The target is an OB-fold domain-containing protein from Burkholderia pseudomallei, possibly a single domain of it. The site is a largely hydrophobic surface of β-strands and an adjoining loop, and the binder is an antibody Fv. All structures and binding effects described here are computed, and none has been measured.

Target sequence: MAAQSGGGVVYASTTIFPKHGAAYNVALVSLNEGFRMMSTIVTDSADALAPGTPVQVDFDETDGMPRVIFRPLS

Starting design: VH: EVQLVESGGGLVQPGGSLRLSCAASGFTDDNYLTNWVRQAPGKGLEWVGFILSFTDGGTTEYSTSVKGRFTISRDNSKNTLYLQMNSLRAEDTAVYYCARIDLVTQGRFWGQGTLVTVSS VL: DIQMTQSPSSLSASVGDRVTITCRASSSVFRLHWYQQKPGKAPKLLIYDRSNLQSGVPSRFSGSGSGTDYTLTISSLQPEDFATYYCQQSWLIPHTFGQGTKLEIK

Heavy- and light-chain residues carry the prefixes H: and L:, target residues carry none, and numbering is sequential along each chain. Initially the heavy chain covers Y11, A12, T14, I16, V26 and L28, while the light chain meets the strand from F35 to M38. Each variant is built on, and compared with, the best design so far.

As for H:L52I, L:S27F and L:L92M, the binder is predicted to end up binding worse. In CDR-H2, leucine 52 rests on T14, V26 and L28, whereas isoleucine only grazes V26. In CDR-L3, methionine 92 loosens the packing on F35 and M37, and the new CDR-L1 phenylalanine finds no steady partner. The starting design stays.

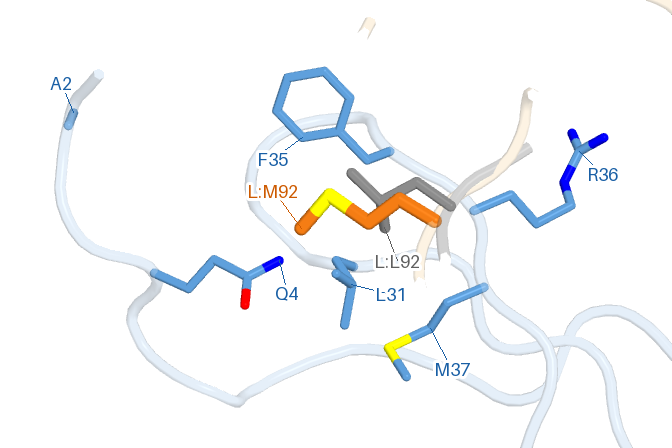
L:L92M near F35, R36 and M37, with the old side chain in gray, the new one in orange and target residues in blue. Each close-up shows one of several predicted models, with close polar atoms joined by dashes; the discussion ignores those that don't recur across predictions.

Upon substitution of H:T59I and L:L92M, the complex is expected to form less readily. Isoleucine 59 in CDR-H2 adds L28 to threonine's contacts with Y11 and A12, but methionine 92 again lacks firm packing on M37. That recurring loss may contribute, and neither substitution is kept.

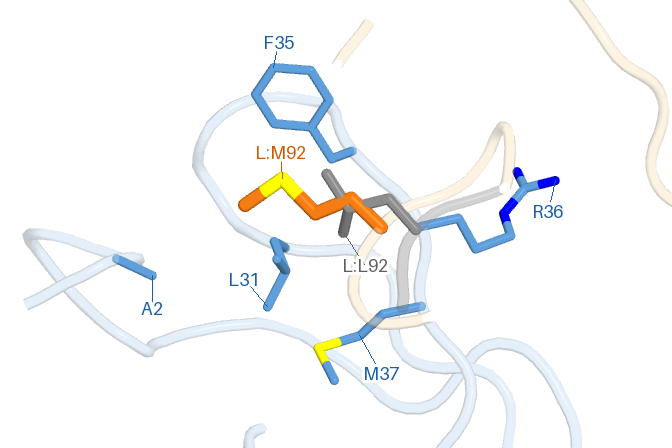
L:L92M beside L31, F35 and M37.

The variant with H:T55G, H:L103F and L:W91L is, by prediction, probably a better binder. Leucine 91 in CDR-L3 keeps tryptophan's packing on M37 and V68 and gains a backbone hydrogen bond with M38, perhaps because a smaller side chain lets the main chains approach. Phenylalanine 103 in CDR-H3 preserves contact with I16 and V26 and the backbone bond to Y24. Glycine 55 in CDR-H2 brushes A12, while neighbouring H:F54 settles onto A12 and V26. The credit cannot be divided, and all three are carried forward.

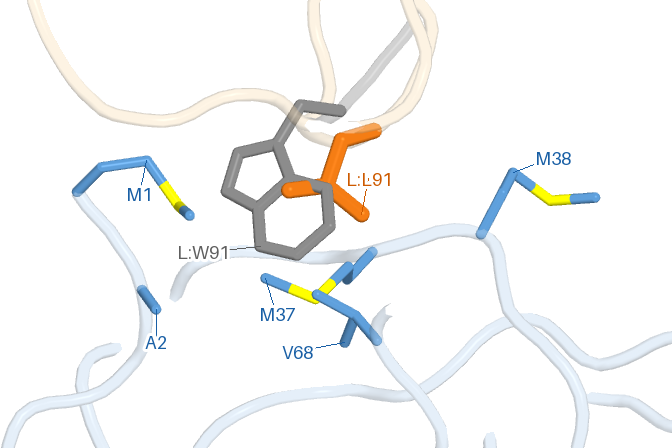
L:W91L with M37, M38 and V68.

On the matter of H:F103N and L:L92W, predicted binding suffers. Asparagine keeps the backbone bond to Y24 but gives up I16 and V26, hydrophobic partners poorly suited to a small amide. Tryptophan 92 spreads over the target's N-terminus, L31, F35 and M37, and the binder shifts position. The variant is set aside.

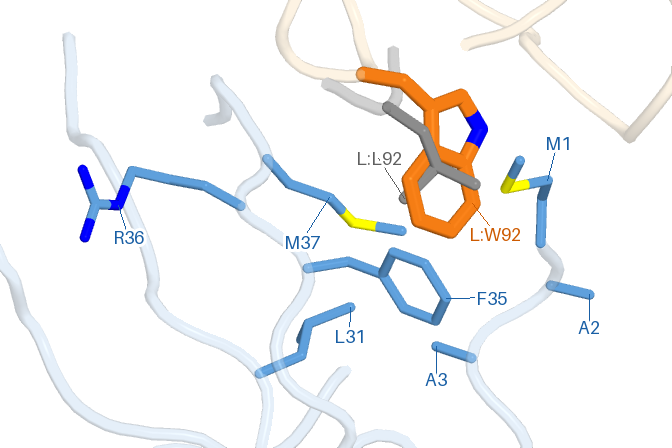
L:L92W among M1, A2, L31, F35 and M37.

If H:L52W and L:H95A are introduced, binding is expected to weaken. Tryptophan retains leucine's L28 and M38 and also reaches A12 to T14, V26 and A27, but H:F54 loses V26 and H:T59 loses Y11. Alanine 95 in CDR-L3 gives up a faint contact with M38. The larger ring may gain surface at its neighbours' expense, and neither change is retained.

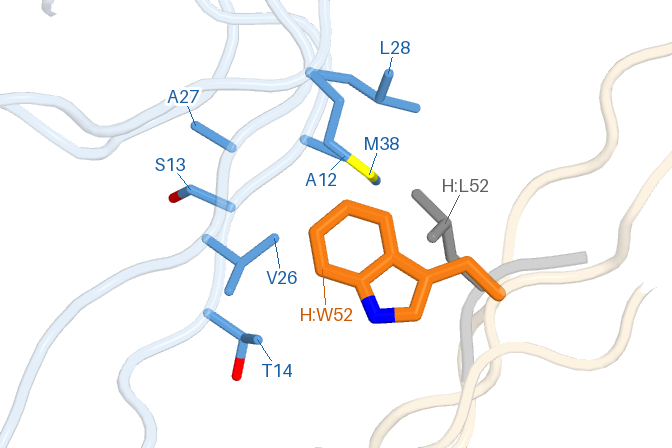
H:L52W with T14, V26, L28 and M38.

What happens to predicted binding with L:F30L and L:L92Y is that it goes down. Phenylalanine 30 in CDR-L1 spans F59 and V68, whereas the shorter leucine holds only F59. Tyrosine 92 lies against A2, F35 and M37, apparently without making up the difference. Both are dropped.

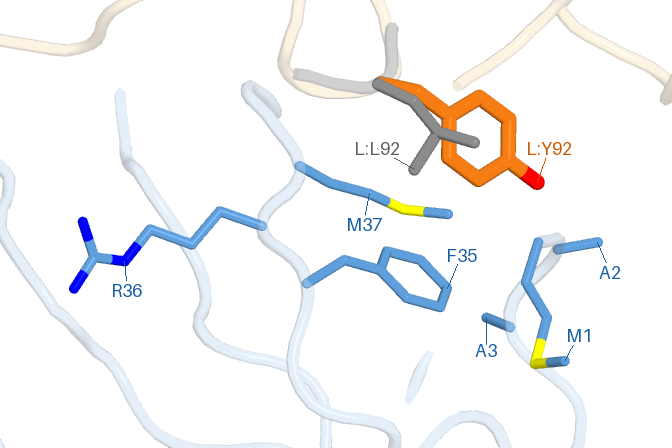
L:L92Y near A2, F35 and M37.

As for H:V104L, L:S51W and L:I93W, the binder ends up binding far worse in the prediction and is set aside. Beforehand, valine 104 in CDR-H3 skims I16 to K19, serine 51 in CDR-L2 skims M65, and isoleucine 93 in CDR-L3 packs against R36 and pairs with its backbone. The added bulk may not fit, but the variant cannot be placed reliably enough to tell.

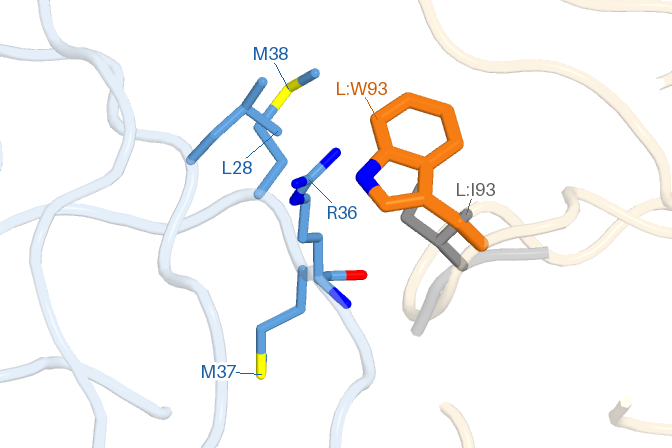
L:I93W with L28, R36 and M38.

Upon substitution of H:L33P and L:L91H, the modelled complex forms less readily. Proline 33 in CDR-H1 exchanges a faint M38 contact for packing on V26. Histidine 91, more polar and rigid than leucine, keeps M37 but loses V68 and the backbone bond with M38, and the binder moves. Neither is kept.

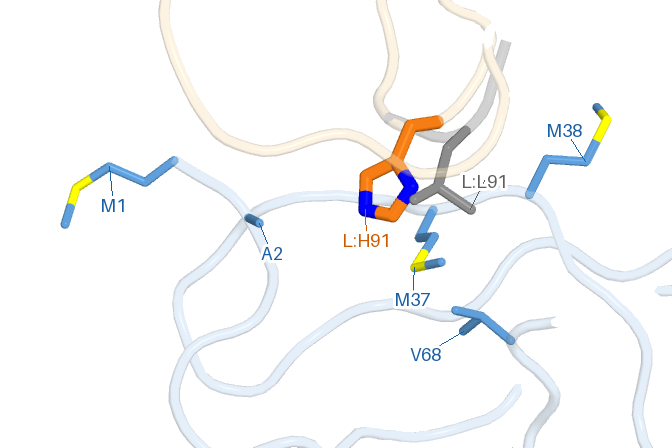
L:L91H beside M37, M38 and V68.

With H:Q106E and L:I93V, the prediction is of a probably better binder. Valine keeps isoleucine's packing and backbone bond with R36, and H:L33 and L:H95 now rest on M38. Glutamate 106 in CDR-H3 loses glutamine's hydrogen bond to Y24, merely brushing it and P18. Closer packing around M38 may help, though the contacts do not clearly explain the gain. This becomes the best design so far.

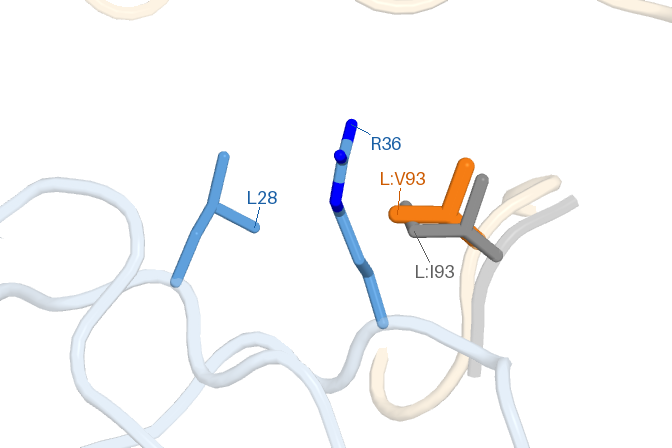
L:I93V next to L28 and R36.

On the matter of L:L91Q and L:L92I, predicted binding suffers greatly, and both are discarded. Glutamine keeps the backbone bond with M38 and adds another from its side chain, yet leaves V68. Isoleucine 92 still covers F35 and M37, but H:F50 and L:H95 lose M38. The extra polar bond seems a poor exchange for hydrophobic packing.

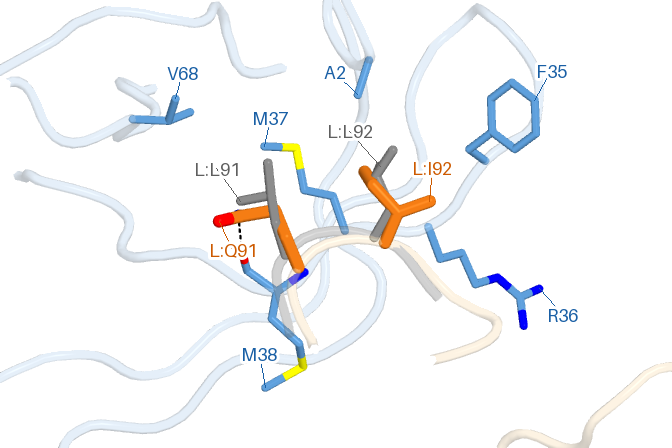
L:L91Q and L:L92I with F35, M37, M38 and V68.

If H:F54L, L:F30Y and L:L92I are introduced, binding is expected to weaken sharply. Leucine 54 keeps A12 and T14, and isoleucine 92 keeps F35 and M37. Tyrosine 30 bonds to the V68 backbone but abandons F59 and P66, while L:R31 and L:R50 lose their bonds to the backbones of M38 and P66. Accommodating the hydroxyl may disturb these neighbours. The variant is not retained.

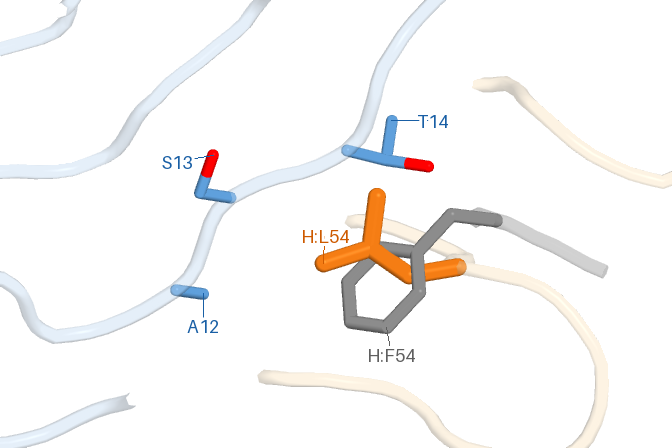
H:F54L against A12, S13 and T14.

What happens with H:N31V, L:L91F and L:H95V is that computed binding falls steeply. Phenylalanine 91, like histidine, loses V68 and the M38 backbone bond. The valines barely reach their predecessors' partners, I16 for position 31 in CDR-H1 and M38 for position 95. The binder shifts, and H:F103 parts from I16 and Y24. All three are dropped.

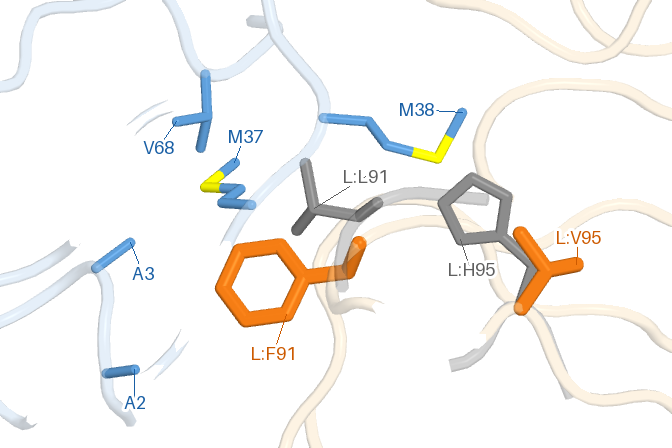
L:L91F and L:H95V near M37, M38 and V68.

As for H:F54Y, L:L91I and L:L92G, predicted binding ends up far worse, and none is kept. Glycine removes the side chain covering F35 and M37, isoleucine branches close to the backbone that pairs with M38, and tyrosine adds a hydroxyl to the ring lying on A12 and T14. No dependable arrangement of the complex emerges, so the cause remains open.

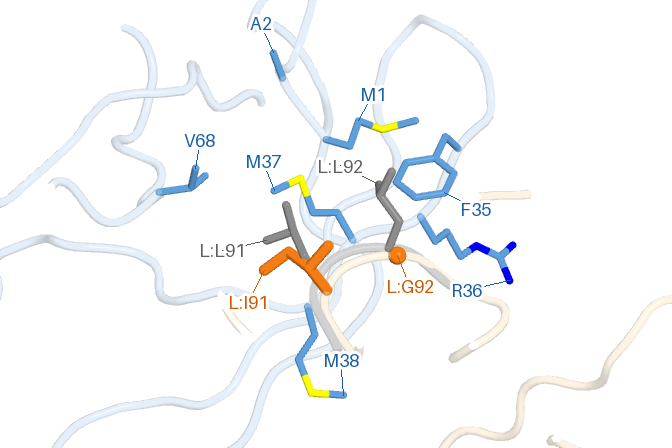
L:L91I and L:L92G with F35, M37, M38 and V68.

Upon substitution of H:L33F and L:R31L, the complex is expected to form much less readily. Phenylalanine packs on M38 as leucine does, but leucine 31 in CDR-L1 cannot replace arginine's hydrogen bond to the M38 backbone. H:N31 and H:F103 also lose I16. Either substitution could be responsible, and both are set aside.

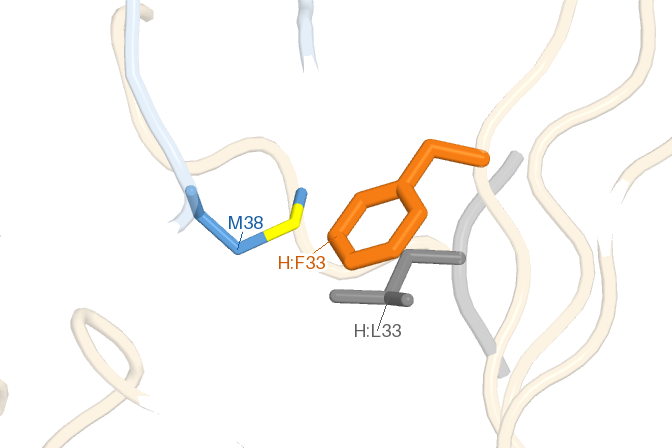
H:L33F beside M38.

The variant with H:L52Y, H:F103S and L:R50M is probably a far worse binder, according to the prediction. Tyrosine 52 trades M38 for broad packing and bonds to the backbones of T14, V26 and A27. Serine 103, however, loses all steady contact, and methionine 50 in CDR-L2 keeps M65 but not arginine's bond to P66. These losses plausibly outweigh the gains, and nothing is carried forward.

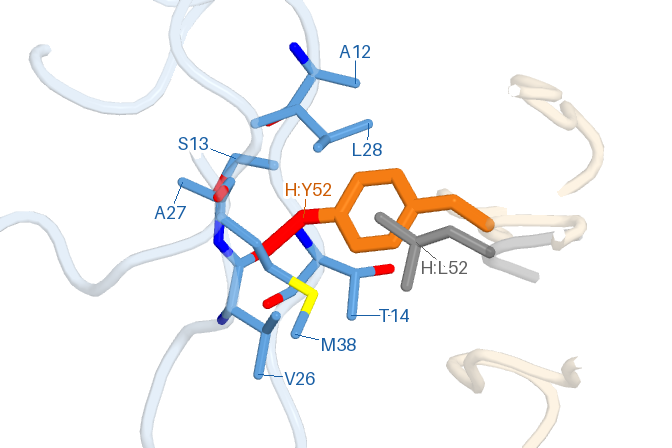
H:L52Y among T14, V26, A27 and L28.

On the matter of H:E106Q and L:V93M, modelled binding suffers severely. Glutamine regains its bond to Y24, and methionine keeps valine's contacts with R36. Nearby, though, L:L91 loses its backbone bond with M38, and L:H95 loses its packing there. The longer side chain may unsettle CDR-L3. Neither change is kept.

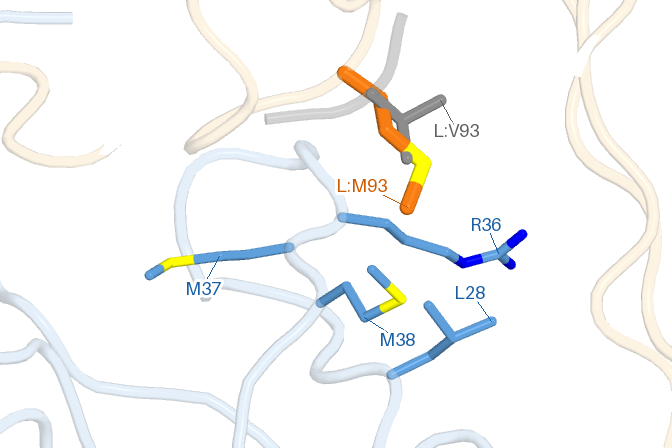
L:V93M with L28, R36 and M38.

If H:L52F and L:L91Y are introduced, binding is predicted to weaken greatly. Phenylalanine 52 adds V26 to L28 and M38, but tyrosine 91 gives up V68 and the M38 backbone bond, as histidine and phenylalanine do. H:F50 and L:H95 also leave M38. This variant too is set aside.

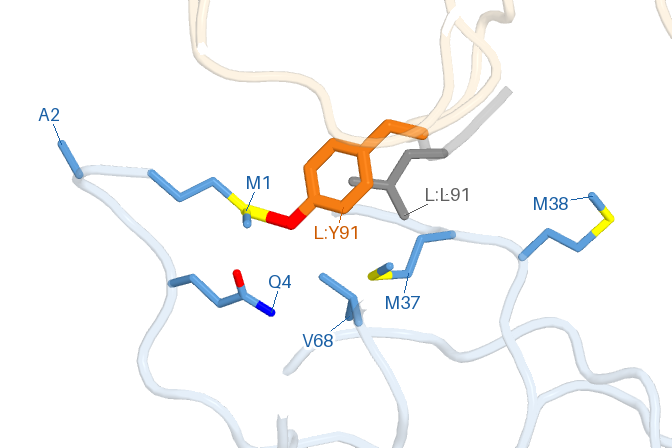
L:L91Y near M37, M38 and V68.

The best design overall therefore carries H:T55G, H:L103F, H:Q106E, L:W91L and L:I93V. It is predicted to bind far better than the starting design, with moderate confidence in the modelled interface.

Final design: VH: EVQLVESGGGLVQPGGSLRLSCAASGFTDDNYLTNWVRQAPGKGLEWVGFILSFGDGGTTEYSTSVKGRFTISRDNSKNTLYLQMNSLRAEDTAVYYCARIDFVTEGRFWGQGTLVTVSS VL: DIQMTQSPSSLSASVGDRVTITCRASSSVFRLHWYQQKPGKAPKLLIYDRSNLQSGVPSRFSGSGSGTDYTLTISSLQPEDFATYYCQQSLLVPHTFGQGTKLEIK

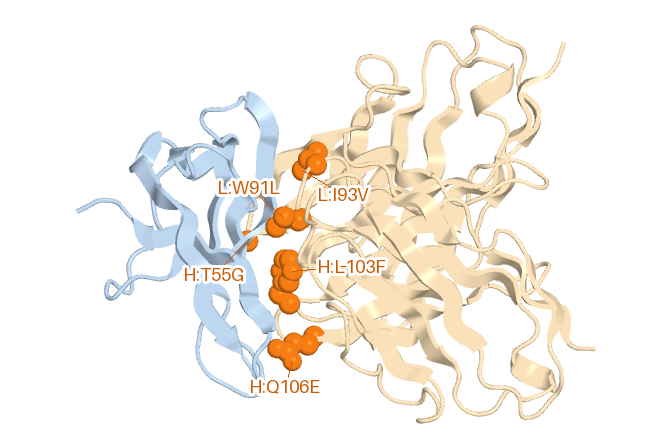
The whole final complex, with the target in pale blue, the binder in pale orange and the side chains that differ from the start as orange spheres.

The predictions favor a binder that pairs with the backbone of R36 and M38 and surrounds the nearby hydrophobic side chains. In CDR-L3, that means leucine at L:91 against M37 and V68, leucine at L:92 against F35 and M37, compact valine at L:93 and histidine at L:95 against M38. Phenylalanine at L:30 covers F59, P66 and V68, and arginines at L:31 and L:50 bond to the target's backbone. The heavy chain supplies hydrophobic side chains at H:33, H:50 and H:52 around L28 and M38, and phenylalanines at H:54 for A12 and T14 and at H:103 for I16 and V26. Framework H:E61 forms a salt bridge with R36.

Because the substitutions come in groups, preferences at single positions remain inferences. The predictions disfavor aromatic or polar residues at L:91, larger rings at H:52, long or bulky residues at L:93, small polar residues at H:103 and removal of either arginine. Extra contacts appear to offer little when they cost the packing and backbone bonds around M38.